# A nanobody against an Arenicella DUF2288 protein

A tyrosine on a strand, directly after a loop proline, was the landmark of our site on the target, a DUF2288 family protein from Arenicella.

Here was the target: MNINEAQSNLVAKLHSETAHCAWRELQRFFAQGKVLVVDPSLDLVSIGVSIAEDDAATLKPLIDAAKISAPSSDLARKWYQDDAELWTLVVAPYVLVQDASREA

And here was the binder, our starting nanobody: QVQLQESGGGLVQPGGSLRLSCAASGRTSSIHDMSWFRQAPGKEREFVAVAQKLLGRTFYADSVQGRFTVSRDDAKNTVYLQMNSLKPEDTAVYYCAIDGLGGSVEGYDYWGQGTQVTVSS

Here is the predicted structure of the unmutated complex.
């Protein structure tokens, strides 16, 4: 299996595992700091691949620019009050979320 | 593949301080989040704090925010919990727990045996 085939398989797997999930159902993960907010400008599956492959070189500049971040208390409160649904992708031990409605 | 050894528990008066340590040994290269949990008698085990590897951030339960500080020394594969302004409500067995990449999101991959912290006059 070549590198392009292995990465394509991982991309397809993570794409199939991406789902809408209510923020209210993610509270236990939020409380444990497991939730990562992915900026709407980024491709959620691509970030999931980078995390699964432990690609620190790709991830560090995005973290430094706050494009991958922990949910702020204000954002978490707003999402809870709004009964927000988020694109959600689990890459253990993390739960990645992305607010699809921010572009509207 | 990872073994956890906690230390630093004991008896302390209210308002006092204690520092817990948890050293990881074995195949430590996959370690990501290093966390503390606690369980008081008759209660469920509850989250206390986490030192996250990816974001380099710390998170705390509301009940300990501002009083407890989690930190980690990756060269020693050790996580610490500095507990200040201790209250009787902090009395519990404290456990460290570690997640690795590819493990479980619903639980922690490795757990220590626990260390007793008792806050009493």
């Amino acid at each position: 299996m070549n590198i392009n085939e292995a990465q394509s398989n991982l991309v397809a797997k993570l794409h199939s595992e991406t789902a809408h999930c209510a923020w209210r159902e993610l509270q236990r993960f939020f409380a444990q700091g497991k939730v990562l907010v992915v900026d709407p400008s980024l491709d959620l599956v691509s970030i999931g691949v980078s995390i699964a492959e432990d690609d620190a070189a790709t991830l560090k500049p995005l973290i430094d620019a706050a494009k991958i971040s922990a949910p702020s208390s204000d954002l978490a409160r707003k999402w809870y009050q709004d009964d927000a649904e988020l694109w959600t992708l689990v890459v253990a031990p993390y739960v990645l979320v992305q607010d699809a409605s921010r572009e509207a | 593949q990872v073994q956890l050894q906690e230390s630093g528990g004991g008896l302390v008066q209210p308002g006092g301080s204690l520092r817990l340590s948890c050293a990881a040994s074995g195949r430590t290269s996959s370690i990501h989040d290093m966390s503390w949990f606690r369980q008081a008698p008759g209660k469920e085990r509850e989250f206390v704090a986490v030192a996250q590897k990816l974001l380099g951030r710390t998170f705390y339960a509301d009940s300990v925010q501002g009083r407890f500080t989690v930190s980690r020394d990756d060269a020693k594969n050790t996580v610490y919990l500095q507990m200040n302004s201790l209250k009787p409500e902090d009395t519990a067995v404290y456990y460290c727990a570690i997640d690795g990449l590819g493990g479980s999101v619903e639980g922690y991959d490795y757990w220590g045996q626990g260390t007793q912290v008792t806050v009493s006059s």

Numbering ran sequentially along each chain, without an antibody scheme, making that tyrosine Y94. A script made each candidate by introducing substitutions into the parent sequence, the best nanobody so far. Every structure, and every gain, loss or tie, was computed rather than measured.

## Q52F/L54S/S104A

We began with Q52F/L54S/S104A, which was predicted to diminish binding. Binder Q52 had hydrogen-bonded to the target's G33 backbone, while binder L54 lay against target I51, I63 and Y94. The candidate could not be placed reliably, but serine plausibly suited that greasy patch poorly.

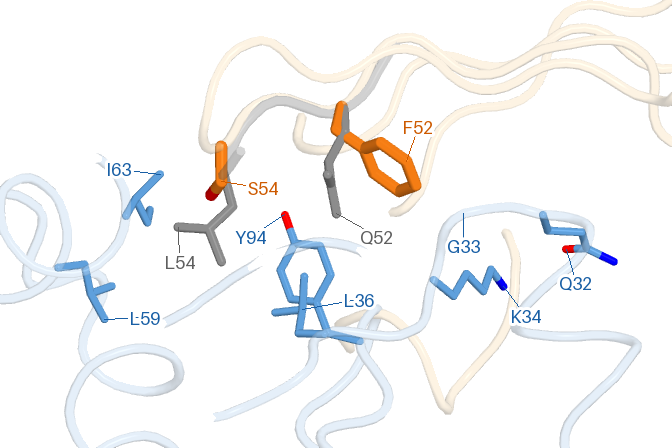
L54S and Q52F are overlaid on the parent's pose near target G33, I63 and Y94, with old side chains gray, new ones orange and target residues blue. The close-ups each come from a single predicted structure, whose polar contacts are dashed; the text follows the consensus of the predictions, so the two can differ.

## Q52F/L55V/S104V

Computed binding went down with Q52F/L55V/S104V. Binder L55 had reached target L36, I63, I68, S69 and A70. No dependable pose emerged, so valine's shorter reach and the loss of the glutamine's hydrogen bond remained only suspects.

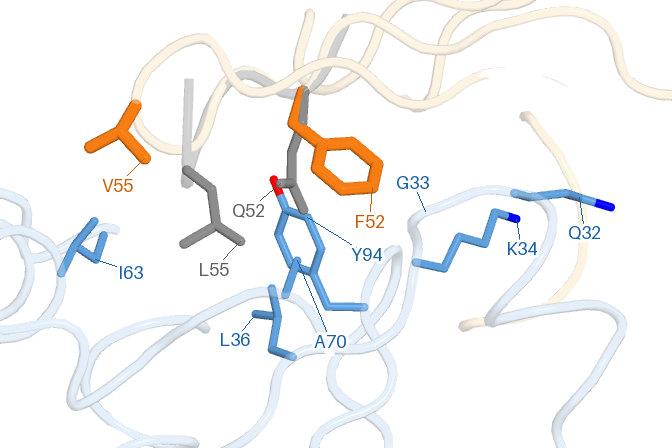
L55V and Q52F are overlaid on the parent's pose beside target G33, L36 and A70.

## D33E/V50R/G107F

D33E/V50R/G107F was predicted to be tolerated, leaving the parent sequence in place. The pose shifted, and binder position 33 traded a hydrogen bond to target Y94 for a salt bridge with target K34. The new arginine bonded to the target's Q32 backbone but brought positive charge near that lysine, so gains and costs may have cancelled.

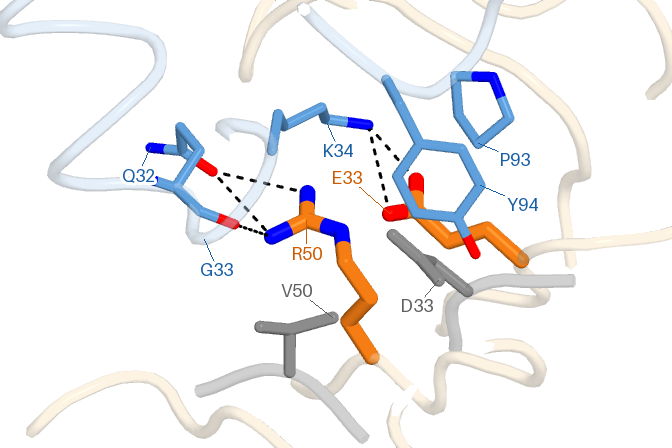
D33E and V50R appear with target Q32, K34 and Y94.

## L101S/G102A

Computed binding held steady with L101S/G102A, which was not kept. Binder L101 had touched target D54, and binder G102 had shared a backbone hydrogen bond with target A92. Neither replacement made lasting contact, suggesting that those interactions were dispensable here.

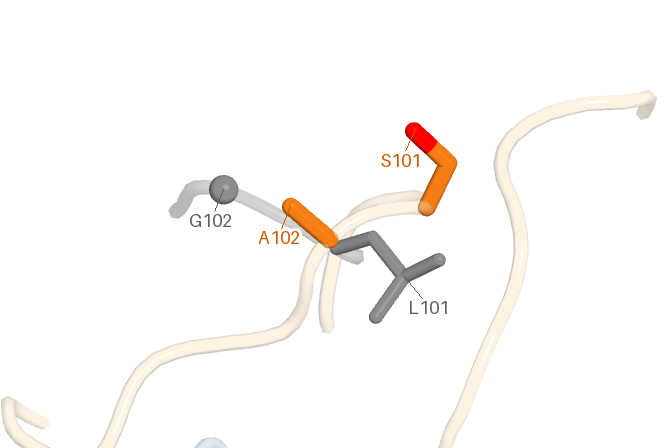
L101S and G102A are shown with the old binder laid onto the new pose and no target residue close enough to draw.

## L54F/L101H

L54F/L101H was predicted to be damaging. The two leucines had covered target I51, D54, I63 and Y94. Rigid rings may have fitted that surface less well, although the new pose was too uncertain to tell.

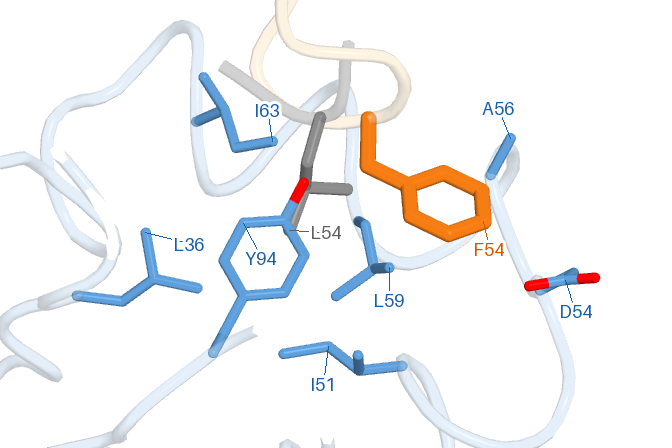
L54F is shown among target L36, I51, I63 and Y94.

## L54I/G103P/S104A

With L54I/G103P/S104A, computed binding fell. Binder G103 and S104 had only grazed the target around A92, and the candidate found no convincing placement. Proline might have constrained CDR3, or isoleucine's branching might have disturbed packing beside target Y94.

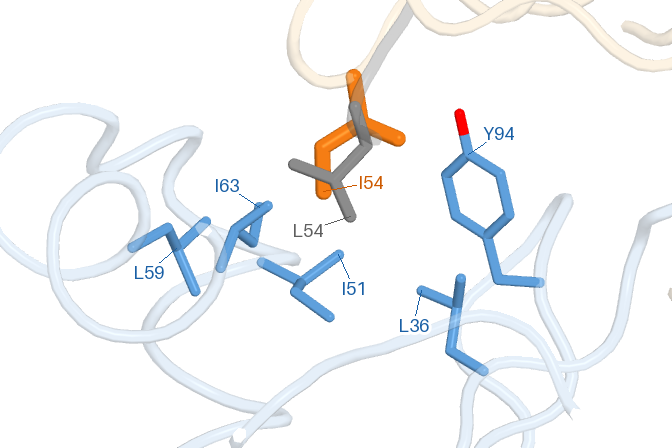
L54I appears beside target I51, I63 and Y94.

## Q52A/D99W/G103M

Q52A/D99W/G103M was predicted to diminish binding sharply. It removed both the glutamine that bonded to target G33 and the aspartate that paired with target K34. With no trustworthy pose, crowding by tryptophan near target P93 was just one possible explanation.

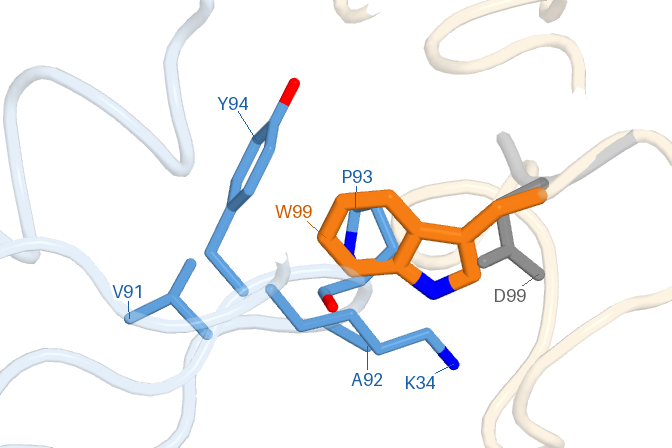
D99W is overlaid on the parent's pose near target K34 and P93.

## S104G/E106D

Computed binding dropped with S104G/E106D. Binder E106 had formed a salt bridge with target R28 and leaned on target F29. Aspartate kept the charge but was one carbon shorter, perhaps too short, though the candidate's geometry remained unresolved.

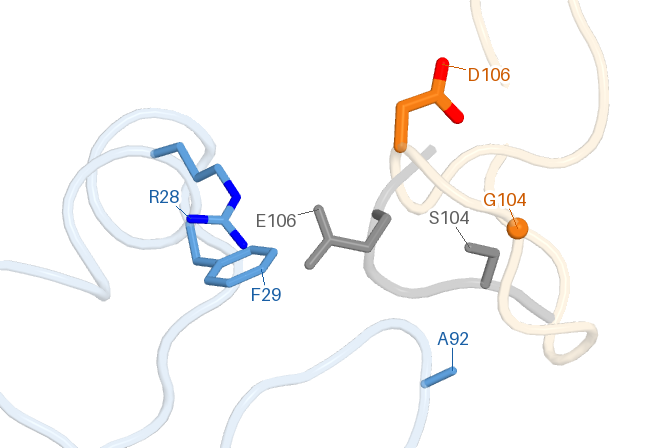
E106D and S104G are overlaid on the parent's pose by target R28, F29 and A92.

## D99S/G100L

D99S/G100L was predicted to boost binding and became the parent sequence. Binder S99 gave up the salt bridge to target K34 while staying against target P93, and binder L101 gained contact with target I51. The new leucine, like the glycine, only skimmed the target, so any contribution may have come through loop shape.

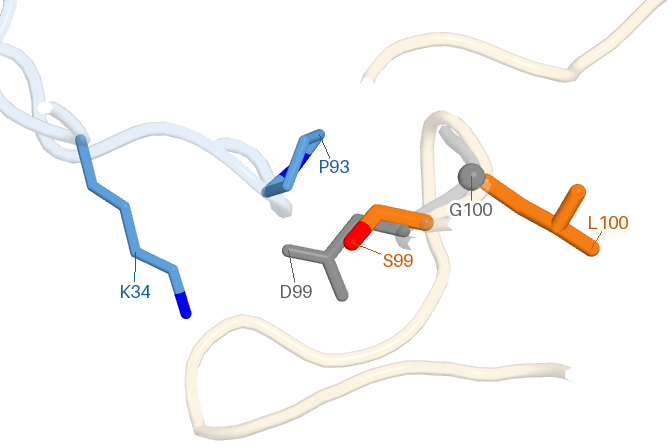
D99S and G100L appear with target K34 and P93.

## F59N/V105I

F59N/V105I was predicted to be neutral and was not adopted. Isoleucine kept valine's contacts and added target A92, P93, Y94 and V95, while asparagine lost phenylalanine's contact with target Q32. Touching more residues brought no net benefit.

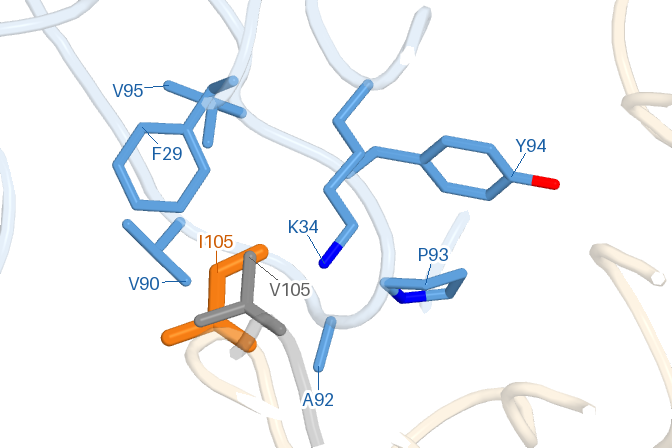
V105I is shown among target F29, V90, A92 and V95.

## L54G/S99I/G107D

Computed binding declined with L54G/S99I/G107D. Isoleucine stayed against target P93, and the aspartate's backbone bonded to target K34. Glycine, however, abandoned leucine's packing against target I51, I63 and Y94, which was probably the main cost.

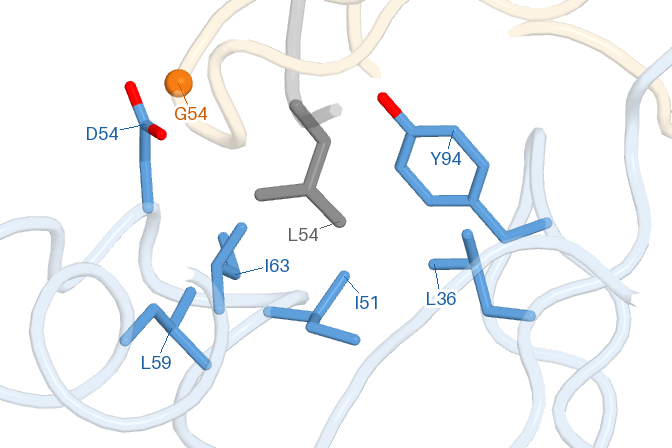
L54G appears near target I51, D54, I63 and Y94.

## D33G/L54V/L101V

D33G/L54V/L101V was predicted to be advantageous, and all three substitutions were carried forward. Binder V54 lost target I51 and I63 but still touched target Y94, now also bonding to it through its own backbone. Binder position 101 moved from target I51 and D54 to A52. Glycine removed a scarcely engaged carboxylate, possibly sparing the cost of stripping away its water.

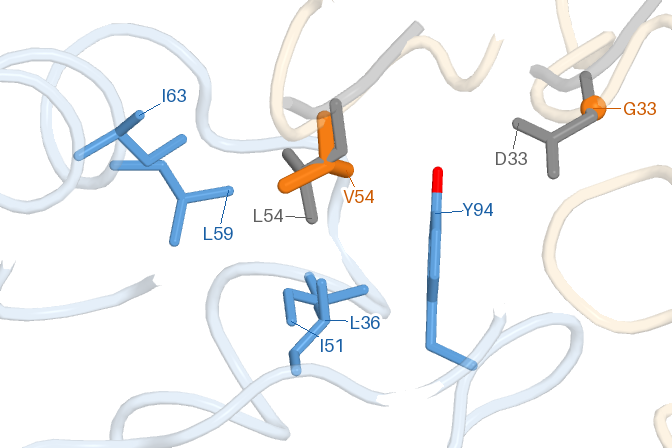
L54V and D33G are shown with target I51, I63 and Y94.

## L55Y/S99I

L55Y/S99I was predicted to be severely damaging. Binder L55 had nestled among target L36, I63 and I68, and binder S99 against target P93. Either larger replacement might have been hard to accommodate, but no reliable pose showed which.

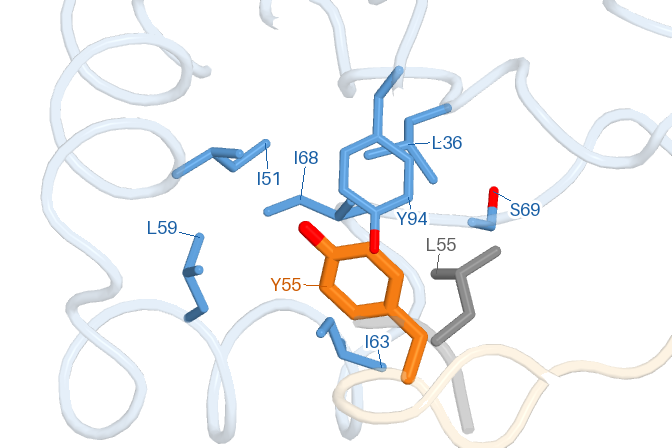
L55Y is overlaid on the parent's pose among target L36, I63 and I68.

## G33D/S99A/L100R

Computed binding went down steeply with G33D/S99A/L100R. The aspartate gained a hydrogen bond to target Y94, alanine stayed on target P93, and arginine remained as peripheral as leucine. Binder Y108 lost its bond to target Q32, but the contacts hardly explained so large a fall.

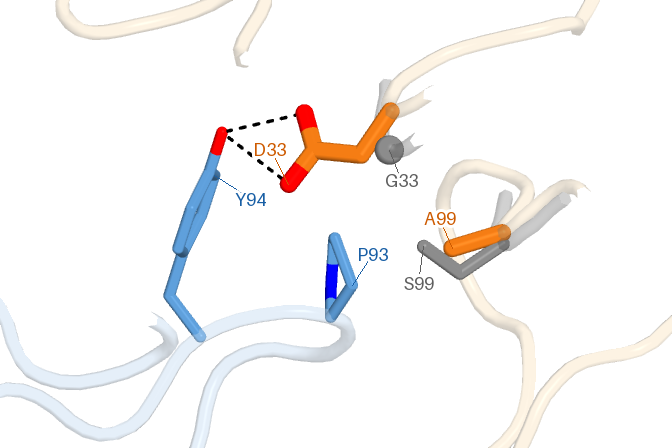
G33D and S99A appear beside target P93 and Y94.

## F59M/G107K

F59M/G107K was predicted to weaken binding. Methionine touched target A31 and Q32, where phenylalanine had touched G33 and A70. Binder position 107 lost its backbone bond to target K34, and binder Y108 lost its packing there, perhaps because the two lysines repelled each other.

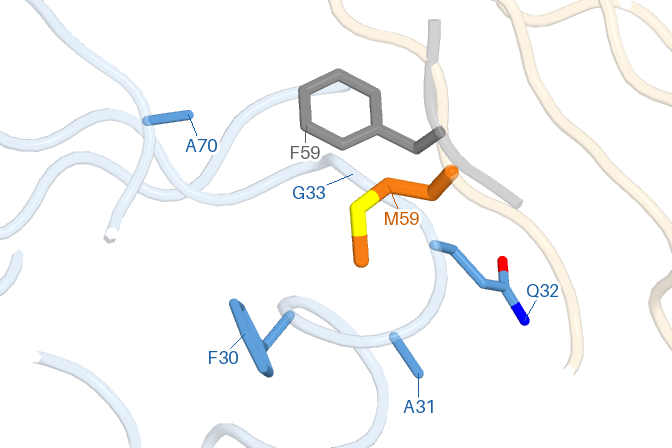
F59M is shown with target A31, Q32, G33 and A70.

## V54L/L100G

V54L/L100G was predicted to diminish binding greatly. Binder L54 actually added contacts with target I51, L59 and I63, but the backbone bond between binder G102 and target A92 disappeared. One reading was that glycine at position 100 loosened CDR3.

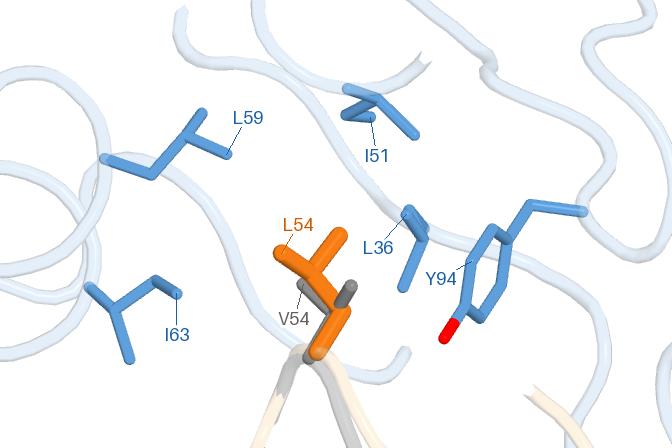
V54L appears among target I51, L59, I63 and Y94.

## V50I/Q52F/V105T

Computed binding plunged with V50I/Q52F/V105T. Binder position 50 remained marginal, while phenylalanine lay against target G33, K34 and Y94 without glutamine's hydrogen bond. Threonine lost contact with target A92 and brought a hydroxyl to the nonpolar target F29 and V90. Either polarity mismatch could have contributed.

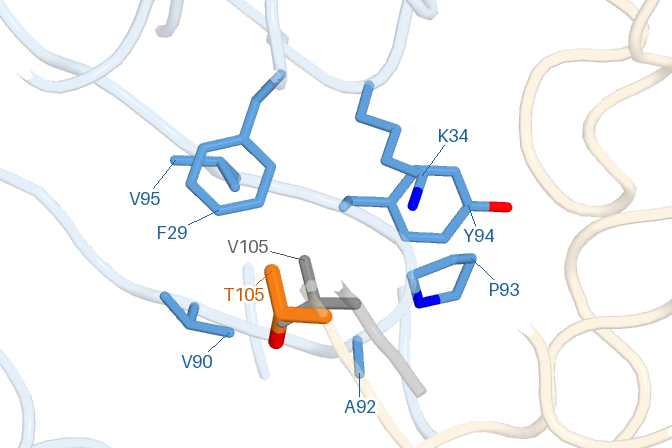
V105T is shown beside target F29, K34, V90 and A92.

## H32A/V54L

H32A/V54L was predicted to boost binding, giving a new parent sequence. Alanine stayed against target P93 and Y94 without histidine's hydrogen bond, and leucine exchanged valine's backbone bond for contacts with target L36, I51 and I63. This suggested that the earlier V54L/L100G result owed more to L100G, although neither candidate tested V54L alone.

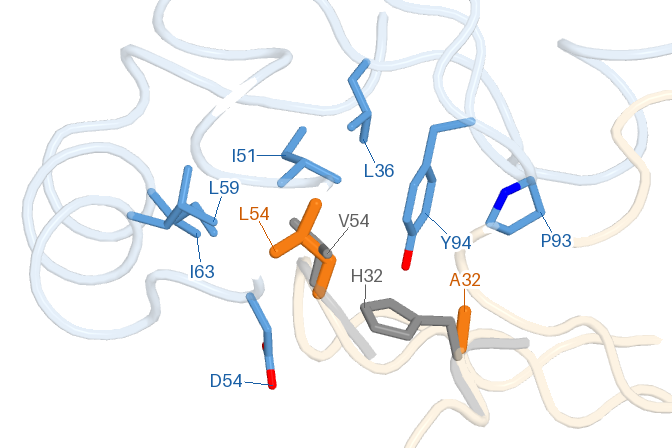
V54L and H32A appear with target L36, I51, P93 and Y94.

## S30R/V101L

Computed binding went up with S30R/V101L, and both substitutions were kept. Arginine hydrogen-bonded to the target's A52 backbone, where serine had made no stable contact. Valine had by now only brushed the surface, whereas leucine rested on target I51, D54 and Y94. Longer reach plausibly helped at either position.

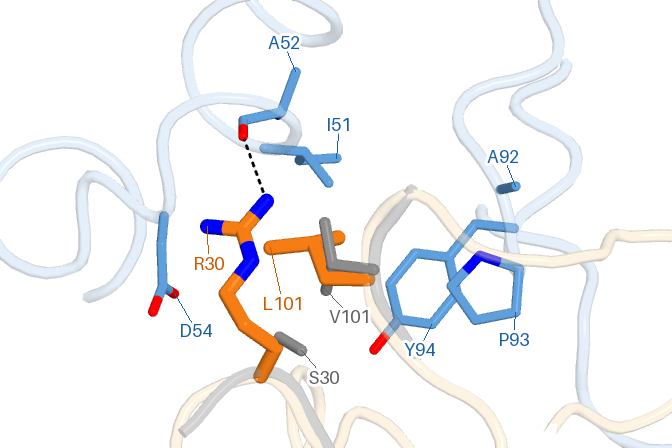
V101L and S30R are shown near target I51, A52, D54 and Y94.

## S30R/H32A/D33G/D99S/G100L taken together

That candidate was the best overall, with a confidently modelled interface and far better predicted binding than the start. Binder positions 54 and 101 had returned to leucine, leaving five net substitutions.

Its sequence was: QVQLQESGGGLVQPGGSLRLSCAASGRTSRIAGMSWFRQAPGKEREFVAVAQKLLGRTFYADSVQGRFTVSRDDAKNTVYLQMNSLKPEDTAVYYCAISLLGGSVEGYDYWGQGTQVTVSS

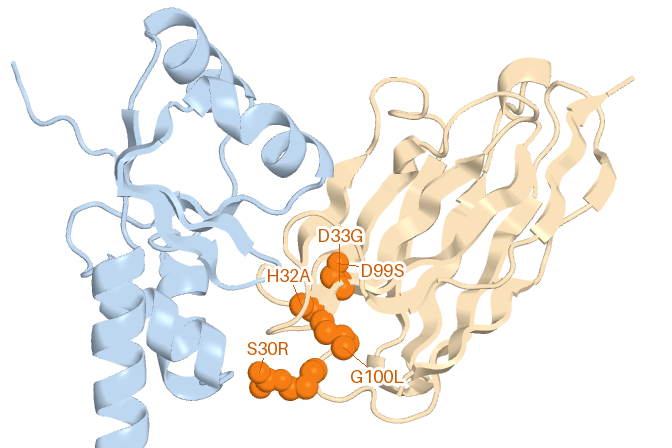
The whole final complex shows the target in pale blue, the binder in pale orange and side chains that differ from the start as orange spheres.

So what did this target want? The predictions favored aliphatic side chains on the hydrophobic surface around target L36, I51, I63 and Y94: leucine at binder positions 54, 55 and 101, with valine workable at 54 and 101 in one combination. They also favored valine or isoleucine at binder position 105, against target F29 and V90.

Around that packing, the preferred polar pairings were binder Q52 and R30 with the target backbone at G33 and A52, binder E106 with target R28, and the CDR3 backbone with target K34 and A92. Small residues at binder positions 32, 33 and 99 fared well, as did leucine at 100 despite its minimal contact.

Because substitutions always came in groups, the warnings remained inferences. On the binder, the predictions argued against aromatics at 52, 54, 55 or 99, serine or glycine at 54, replacing L100, a polar residue at 105, a shorter acid at 106, and lysine at 107, next to the target's own K34.